# Side-chain choices for a minibinder against a DUF3168 domain-containing protein

This site on a DUF3168 domain-containing protein poses a mixed chemical problem: a strand edge offers backbone hydrogen bonds, while oily aromatic rings lie close to charged side chains. A binder has to displace water from all of these and offer something in return.

Target sequence: MTEAPYAALTPVQAAVYAALTSDLLLTDMITGVFDDVPEDVVRPYVAFGESTETPDNAHGQFGRETVLTLDIWSEYGGFAEANAIAFRLNELLDQQPLVITGCRHVYTAFEFAATFRDPDKPDLRHAFTRFRIVTSKE

Starting minibinder, 86 residues: DGITIMMRLPDPDGQVVDFRLLSDGEIDHPEIKRLVRDFLAIMASGKVSQEEKERALKDHQEKVRELFKRDPELKRQLVESRERNR

The two are predicted to dock like this:
């Protein structure tokens, strides 16, 4: 069991949370990493977005494949802040090992990231990043 | 203002290609801009299933791959050379 505020995270999400929150460069760039974003949050921050998990029989009977989206929200005028955060997420996760409770990490692969201006709040920048995380059971 | 995108584009020769498009005039290429905007409209939609988004990602990667074959100079402009040195 990881930290109590994130007890509802899946083992894969908890491993990602630990990898992100233990990095001093990232934590200096953001106010936090959230699954459930507080109403009074201060930007910039990272939040868990959409996540799906499917079987991956190529890695045995219990192989799993997770697609994970991480959202970045920034109020910096322009894209530099959101892009720097996205780049650091990629450095921390792409092709990097994860320690996942209850399964073996096979790999994590970055797929894409995009940053755009929020259509409803023009001072706001939104980025999302997509990763593929493959696990197996020993 | 515009759009920034970075994408992993697996290469048949085994090289992973990341590329970046910045709207503030870094690349003036109407076809890649249209492909990216169409793709992001799908990916940002709340009404599109995850299975449909998965198909859209694969389709977009193939379209970019084909564009790079037709326009190698665009590929060189968009791909960071630092990956070849690492």
């Amino acid at each position: 069991m990881t930290e109590a505020p994130y007890a509802a995270l899946t083992p894969v999400q908890a491993a990602v949370y630990a990898a992100l929150t233990s990095d001093l460069l990232l934590t200096d760039m953001i106010t936090g990493v959230f699954d459930d974003v507080p109403e009074d949050v201060v930007r910039p921050y990272v939040a868990f977005g959409e996540s799906t998990e499917t079987p991956d029989n190529a890695h045995g009977q219990f192989g799993r494949e997770t697609v994970l989206t991480l959202d970045i929200w920034s109020e910096y005028g322009g894209f530099a802040e959101a892009n720097a955060i996205a780049f650091r997420l990629n450095e921390l996760l792409d092709q990097q090992p994860l320690v996942i409770t209850g399964c073996r990490h096979v790999y994590t692969a970055f797929e894409f990231a995009a940053t755009f201006r929020d259509p409803d709040k023009p001072d706001l920048r939104h980025a999302f990043t997509r990763f593929r995380i493959v696990t197996s059971k020993e | 203002d515009g759009i920034t995108i970075m994408m992993r584009l697996p290469d048949p020769d085994g090289q992973v290609v990341d590329f970046r498009l910045l709207s503030d005039g870094e690349i003036d290429h109407p076809e890649i801009k249209r492909l990216v905007r169409d793709f992001l409209a799908i990916m940002a939609s709340g009404k599109v299933s995850q299975e449909e988004k998965e198909r859209a990602l694969k389709d977009h990667q193939e379209k970019v791959r084909e564009l790079f074959k037709r326009d190698p100079e665009l590929k060189r402009q968009l791909v960071e050379s630092r990956e070849r040195n690492r």

Every structure and binding outcome here is computed, with nothing measured. Each candidate is built from the running best, initially the starting design, and compared with it. Residues belong to the binder unless identified as the target's.

## 1. Gly2→Pro/Phe39→Trp

Loop residue Gly2 grazes target Phe79 and Thr115 through Arg117, while Phe39 in helix 1 rests against target Phe112. Is the Gly2→Pro/Phe39→Trp candidate a weaker or stronger partner?

Prediction: Much weaker, it appears, so the starting design stays. The model cannot place this candidate reliably. Proline may restrict the backbone, or tryptophan may crowd the interface, but their effects cannot be separated.

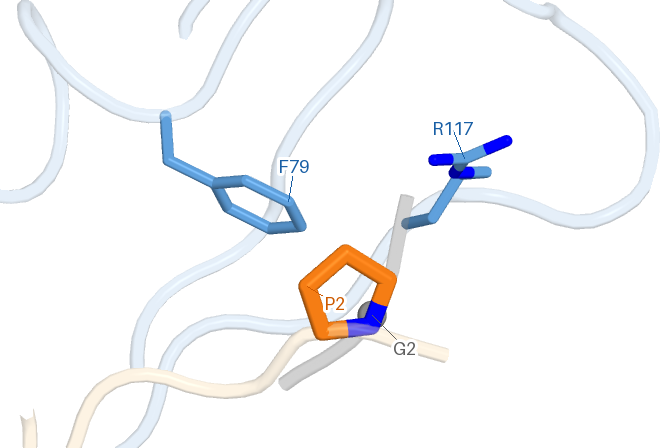
Gly2→Pro near target Phe79 and Arg117, with the old residue in gray, the new in orange and target residues in blue. Here and below, any dashes link polar atoms that lie close in one sampled model; the text goes by what most predictions agree on, which may be fewer bonds.

## 2. Thr4→Asp

Thr4 in strand 1 shares a backbone hydrogen bond with target Thr115. Does Thr4→Asp help or harm binding?

Prediction: It helps, and this becomes the running best. Asp4 keeps the backbone bond, meets target Phe79 and hydrogen-bonds to target Asn83, whose amide suits a carboxylate. Ile3 and Leu40 also gain contact with target Phe116, and Leu40 with target Phe112, so the benefit may be spread across the interface.

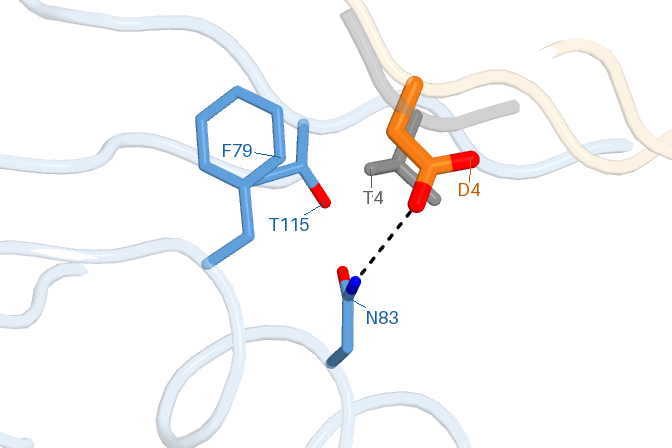
Thr4→Asp with target Phe79, Asn83 and Thr115.

## 3. Met6→Leu/Glu54→Trp

Met6 in strand 1 lies against target Phe110 and pairs its backbone with target Ala113. Glu54 in helix 2 forms salt bridges with target Arg130 and Arg132. Does Met6→Leu/Glu54→Trp make the binder less effective?

Prediction: Yes, far less effective, and the pair is discarded. The binder shifts, Leu6 only brushes target Ala113, and Trp54 finds no lasting partner. Asp4 loses target Phe79, while Phe39 and Leu40 lose target Phe112. Removing the charge and shortening methionine's flexible reach could both contribute.

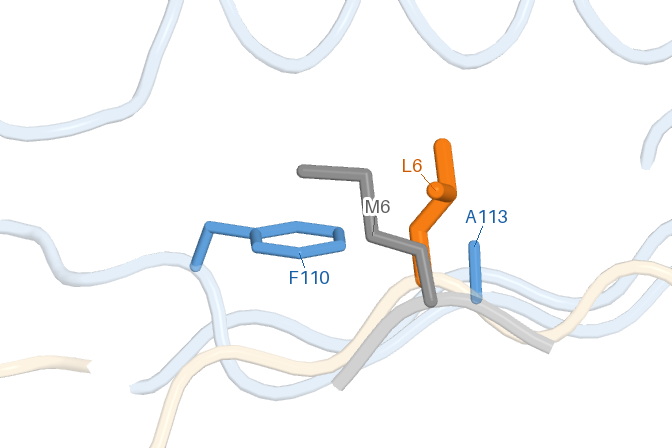
Met6→Leu with target Phe110 and Ala113.

## 4. Glu54→Trp

In the running best, Glu54 still pairs with target Arg130 and Arg132. Would leaving out the single substitution Glu54→Trp mean missing a better binder?

Prediction: No, modelled binding declines steeply, so Glu54 stays. Trp54 makes no stable contact, and the binder docks differently. This substitution alone suffices for a large loss, probably because a bulky neutral ring cannot replace a carboxylate beside two arginines.

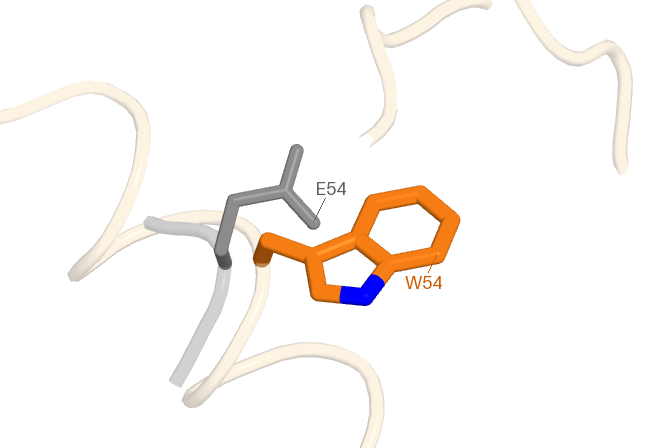
Glu54→Trp, with the previous binder superimposed on the candidate's pose and no target residue near enough to draw.

## 5. Phe39→Leu

Phe39 in helix 1 sets its ring against target Phe112. Does Phe39→Leu raise binding?

Prediction: It doesn't; it lowers it, and Phe39 is retained. Leu39 still reaches target Phe112 and Ala44 gains target Phe128, but Leu40 loses target Phe112 and Ala114, and Ile3 loses target Phe116. The larger aromatic side chain may support the surrounding packing better.

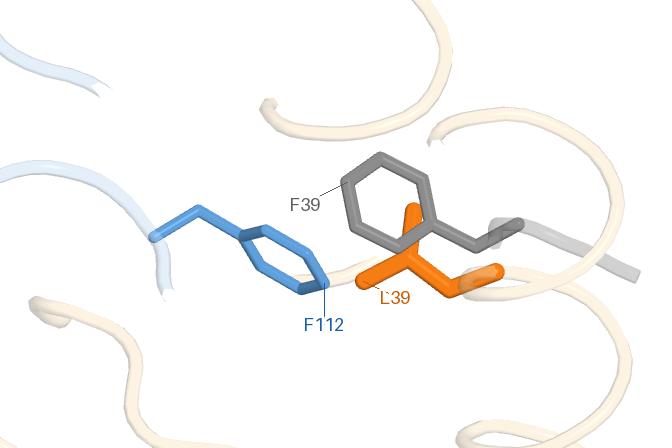
Phe39→Leu beside target Phe112.

## 6. Met6→Tyr/Arg8→Val

In strand 1, Met6 and Arg8 both touch target Phe110 and make backbone bonds to target Ala113 and Glu111, respectively. Arg8 also forms a salt bridge with target Asp94. Does Met6→Tyr/Arg8→Val give a weaker or stronger partner?

Prediction: Far weaker, it appears, and neither substitution is kept. The strand slips two residues along its partner: Tyr6 now pairs with target Thr115 and touches target Asn83, while Val8 pairs with target Ala113. The salt bridge and Asp4's hydrogen bonds disappear. Either the added bulk or the missing charge might favor this slippage.

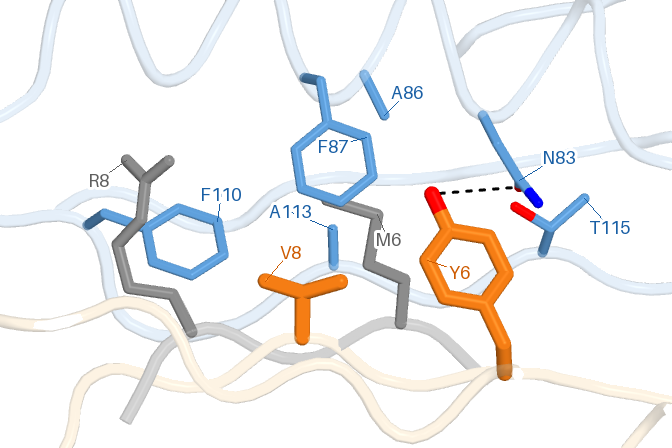
Met6→Tyr/Arg8→Val, with the previous binder overlaid on the candidate's pose, among target Asn83, Ala86, Phe87, Phe110, Ala113 and Thr115.

## 7. Asp4→Thr/Arg82→Tyr

Asp4 contacts target Phe79, Asn83 and Thr115, whereas Arg82 in helix 3 has no consistent target contact. Does Asp4→Thr/Arg82→Tyr help or harm binding?

Prediction: It helps, and both substitutions enter the running best. The restored Thr4 keeps only the backbone bond to target Thr115, and Tyr82 has no steady partner. Ile5 gains target Ala114, and Leu40 and Ala44 gain target Phe128, while some packing on target Phe110, Phe112 and Phe116 is lost. These mixed changes do not clearly explain the gain.

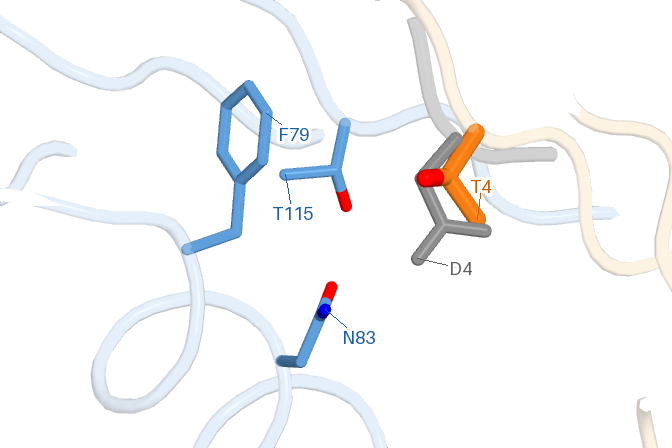
Asp4→Thr with target Phe79, Asn83 and Thr115.

## 8. Ile5→Val/Arg86→Met

Ile5 in strand 1 sits against target Ala114, and Arg86 at the chain's end leans on target Phe87. Does Ile5→Val/Arg86→Met render the binder less effective?

Prediction: Yes, less effective, so the running best stands. Met86 preserves the contact with target Phe87, but Val5 only skims target Ala113 and Ala114. Valine's shorter reach is a plausible cause, though it is not tested alone.

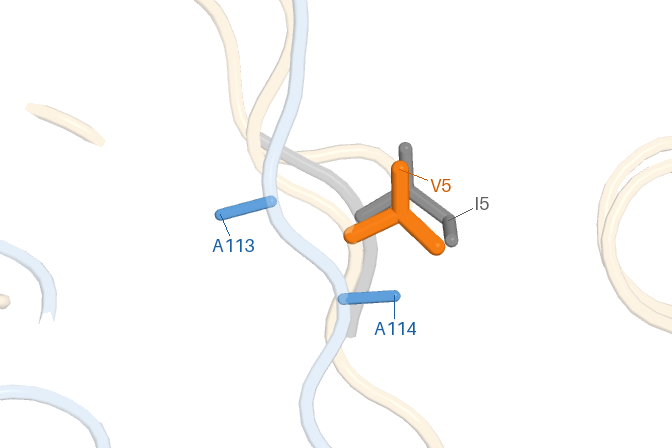
Ile5→Val with target Ala113 and Ala114.

## 9. Leu22→Glu

Leu22 in strand 2 makes no lasting contact with the target. Would dropping Leu22→Glu from the panel mean missing a better binder?

Prediction: Yes, it is expected to bind better and becomes the running best. Glu22 has no steady target partner either, so the contacts leave this result unexplained.

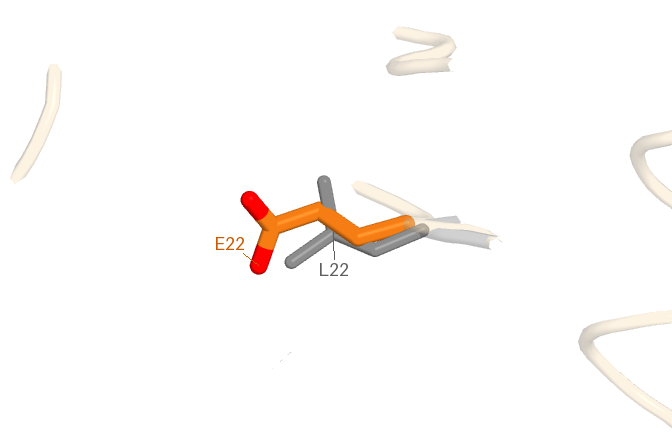
Leu22→Glu, with no target residue close enough to show.

## 10. Arg20→Tyr

Arg20 in strand 2 lightly touches target Asn83. Does Arg20→Tyr raise binding?

Prediction: It doesn't; computed binding is about flat, and Arg20 stays. Tyr20 hydrogen-bonds to target Asn83, Gly2 gains a backbone bond to target Arg117, and Ile3 and Thr4 add packing. Meanwhile Ile5 loses target Ala114 and Leu40 loses target Phe128, so the gains and losses may cancel.

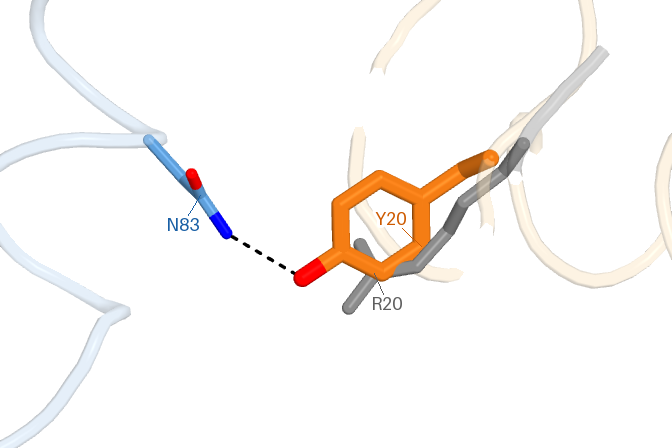
Arg20→Tyr beside target Asn83.

## 11. Ile5→Phe/Asp18→Tyr

Ile5 rests on target Ala114, while Asp18 in strand 2 has no stable target contact. Is the Ile5→Phe/Asp18→Tyr candidate a weaker or stronger partner?

Prediction: Stronger, it appears, and it takes over as the running best. Phe5 meets target Phe112, and Tyr18 lies against target Phe110 and Asp94, hydrogen-bonding to the latter. Thr4 gains a hydrogen bond to target Asn83 and Met6 regains target Phe110, although helix 1 loses contacts with target Phe116 and Phe128. Both new rings plausibly suit this aromatic patch, and tyrosine's hydroxyl complements the neighboring acid, but neither substitution can take sole credit.

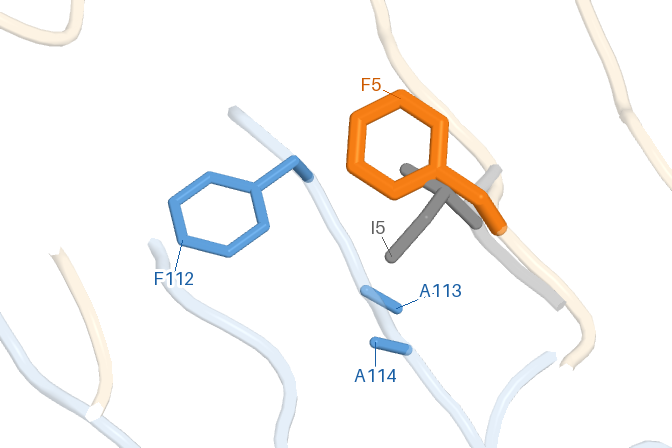
Ile5→Phe with target Phe112, Ala113 and Ala114.

## 12. Arg20→Tyr

With Phe5 and Tyr18 now in place, Arg20 still just grazes target Asn83. Does Arg20→Tyr help or harm in this setting?

Prediction: Neither, really, and it is not carried forward. Tyr20 again hydrogen-bonds to target Asn83, Ile3 reaches target Phe116, and Thr4 adds contacts with target Phe79 and Thr115. A new hydrogen bond may do little more than replace one with water.

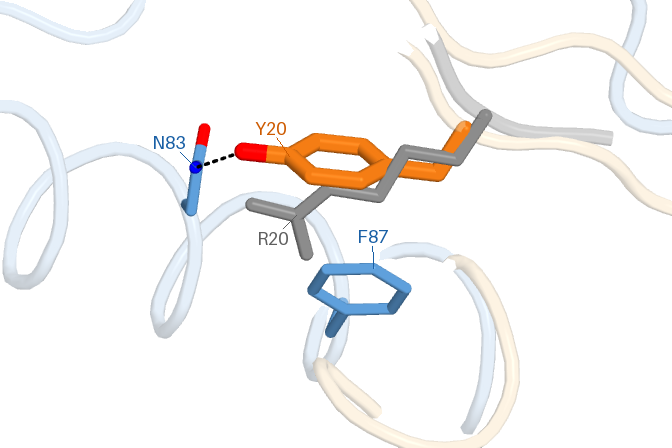
Arg20→Tyr with target Asn83 and Phe87.

## 13. Leu57→Tyr

Leu57 in helix 2 makes only glancing contact with target Glu111, Phe112 and Arg132. Does Leu57→Tyr make the binder less effective?

Prediction: No, it is about equally effective, and Leu57 remains. Tyr57 settles against target Glu111 and Phe112. The extra packing may be offset by the cost of shielding a charged group from water.

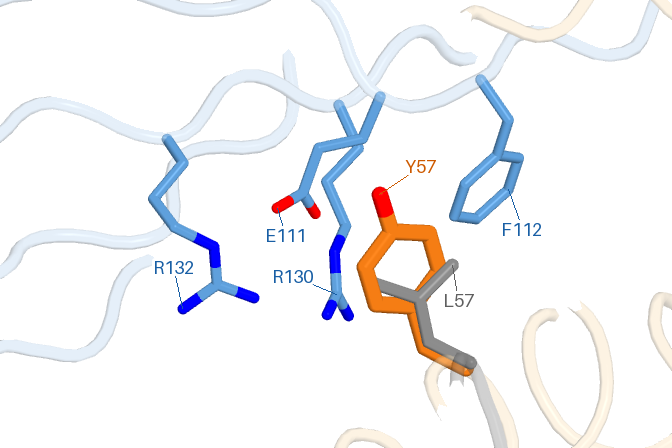
Leu57→Tyr among target Glu111, Phe112, Arg130 and Arg132.

## 14. Arg86→Tyr

The terminal Arg86 lies against Phe87 on a target helix. Would passing over Arg86→Tyr mean missing a better binder?

Prediction: No, it is expected to bind about the same, so the running best is unchanged. Tyr86 also rests on target Phe87. A chain end is often mobile, which could limit the value of a ring here.

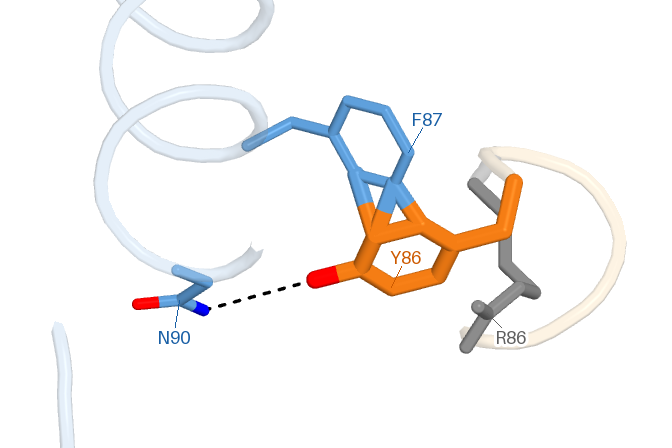
Arg86→Tyr with target Phe87 and Asn90.

## 15. Gly2→Glu/Leu40→Val

Gly2 brushes target Phe79, Thr115 and Phe116, while Leu40 in helix 1 presses on target Phe112 and Ala114. Does Gly2→Glu/Leu40→Val raise binding?

Prediction: It doesn't; modelled binding stays roughly level, and the pair is left out. Glu2 lies against target Phe79. Val40 keeps target Ala114 and trades target Phe112 for target Phe116, while Met43 and Ala44 reach target Phe128. The helix seems to exchange one hydrophobic fit for a comparable one.

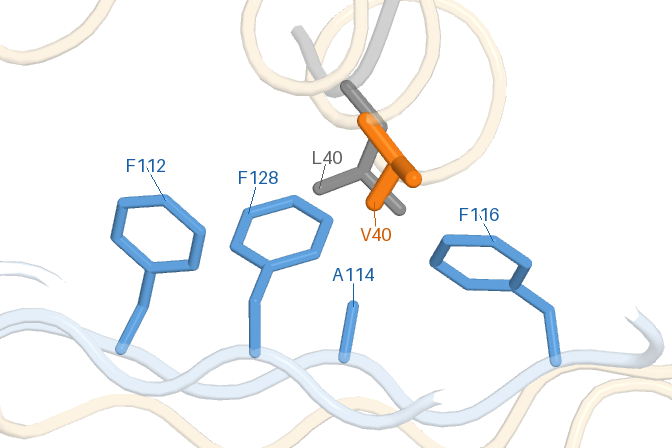
Leu40→Val with target Phe112, Ala114, Phe116 and Phe128.

## 16. Glu22→Lys/Phe39→Ile

In the running best, Glu22 faintly touches target Phe79 and Asn83, and Phe39 sits against target Phe112. Does Glu22→Lys/Phe39→Ile give a weaker or stronger partner?

Prediction: Weaker, it appears, so neither is adopted. Both new residues lack steady target contacts, and Thr4 loses its hydrogen bond to target Asn83, although Met43 and Leu57 gain packing. The decline fits the preference for a ring at position 39 suggested by candidate 5, but the charge reversal may also matter.

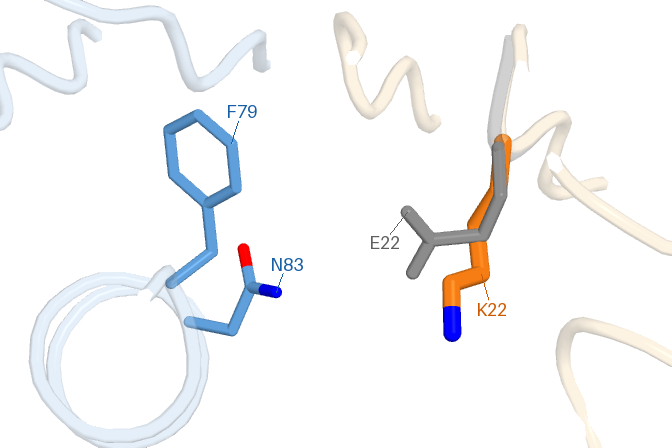
Glu22→Lys with target Phe79 and Asn83.

## 17. Glu54→Trp/Arg86→Ile

Glu54 bridges target Arg130 and Arg132, and Arg86 touches target Phe87. Does Glu54→Trp/Arg86→Ile help or harm binding?

Prediction: It harms, and the running best holds. Trp54 merely grazes target Arg132 and Ile86 has no lasting contact, while Ile3, Leu40 and Leu57 add packing. Given candidate 4, the missing salt bridges are the likelier cause, although the predicted loss is smaller here.

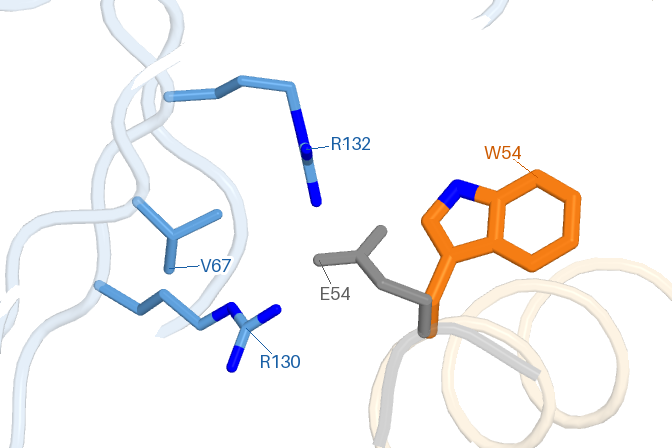
Glu54→Trp with target Val67, Arg130 and Arg132.

## 18. Arg8→Phe/Leu40→Val

Arg8 forms a salt bridge with target Asp94, lies on target Phe110 and pairs its backbone with target Glu111. Leu40 contacts target Phe112 and Ala114. Does Arg8→Phe/Leu40→Val render the binder less effective?

Prediction: Yes, far less effective, and the pair is rejected. Phe8 keeps the packing and backbone bond but cannot form the salt bridge, and Tyr18 loses its packing against target Asp94. Val40 touches target Ala114 and Phe116, as it did in candidate 15 without a net penalty. That points to the lost arginine, though neither substitution is tested alone.

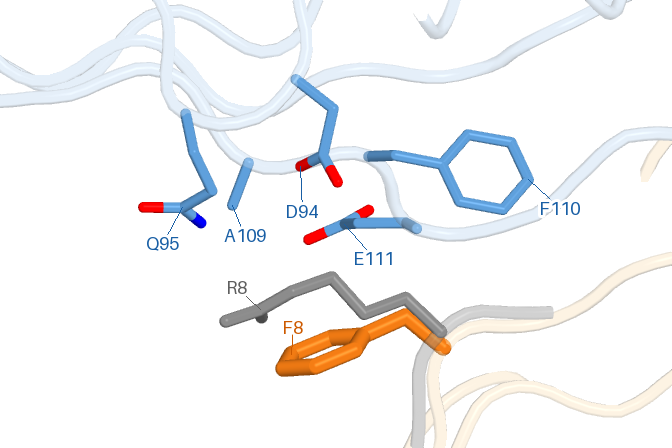
Arg8→Phe with target Asp94, Gln95, Ala109, Phe110 and Glu111.

## 19. Arg86→Glu

Arg86 rests on target Phe87 and forms no salt bridge with the target. Would dropping Arg86→Glu mean missing a better binder?

Prediction: No, computed binding is about the same, so Arg86 stays. Glu86 only skims target Phe87. With both tyrosine and glutamate tolerated, this terminal contact probably contributes little.

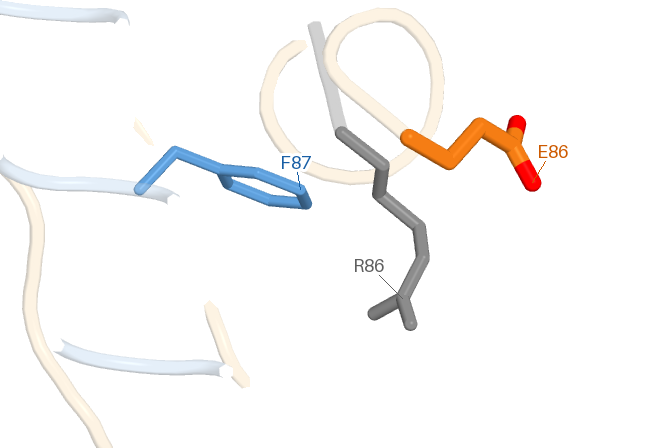
Arg86→Glu beside target Phe87.

## The overall best design

Candidate 11 is the overall best, with a confidently modelled interface and much better predicted binding than the start. It carries Ile5→Phe/Asp18→Tyr/Leu22→Glu/Arg82→Tyr, with position 4 back at threonine.

Final sequence: DGITFMMRLPDPDGQVVYFRLESDGEIDHPEIKRLVRDFLAIMASGKVSQEEKERALKDHQEKVRELFKRDPELKRQLVESYERNR

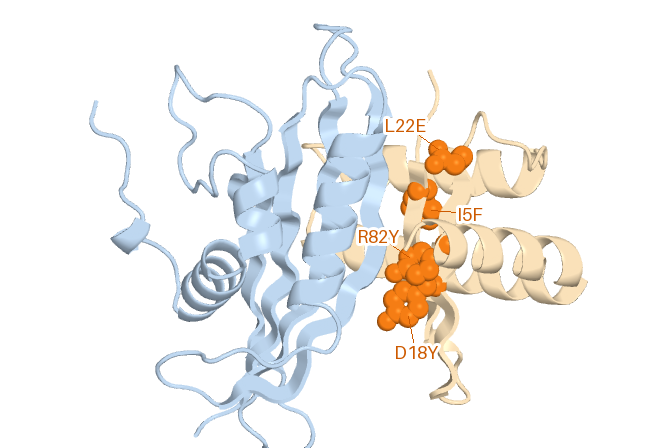
The whole final complex, with the target in pale blue, the binder in pale orange and side chains that differ from the start as orange spheres.

## What this target wants from a binder

The predictions favor a strand whose positions 4, 6 and 8 pair with the backbone of target Thr115, Ala113 and Glu111. At position 4, a small polar side chain, threonine or aspartate, can also reach target Asn83.

Around that strand, they favor hydrophobic cover for the target's rings. Phe5, Met7, Phe39, Leu40 and Met43 gather on target Phe112, while Met6 and Tyr18 meet target Phe110. Phenylalanine outperforms leucine at position 39, and the rings at 5 and 18 are supported as a pair.

Matched charges flank this patch: Arg8 with target Asp94, and Glu54 with target Arg130 and Arg132. Lys53 also pairs with target Glu50, though no candidate tests it. Glu22 is favored without a clear contact explanation, and Tyr82 is supported only together with the return to Thr4.

The predictions argue against replacing Glu54 or, probably, Arg8 with a hydrophobic residue, shrinking Phe39 or perhaps the side chain at position 5, and shifting the strand's register. They give no reason to add tyrosine at 20, 57 or 86, where predicted binding stays about level even when new contacts form.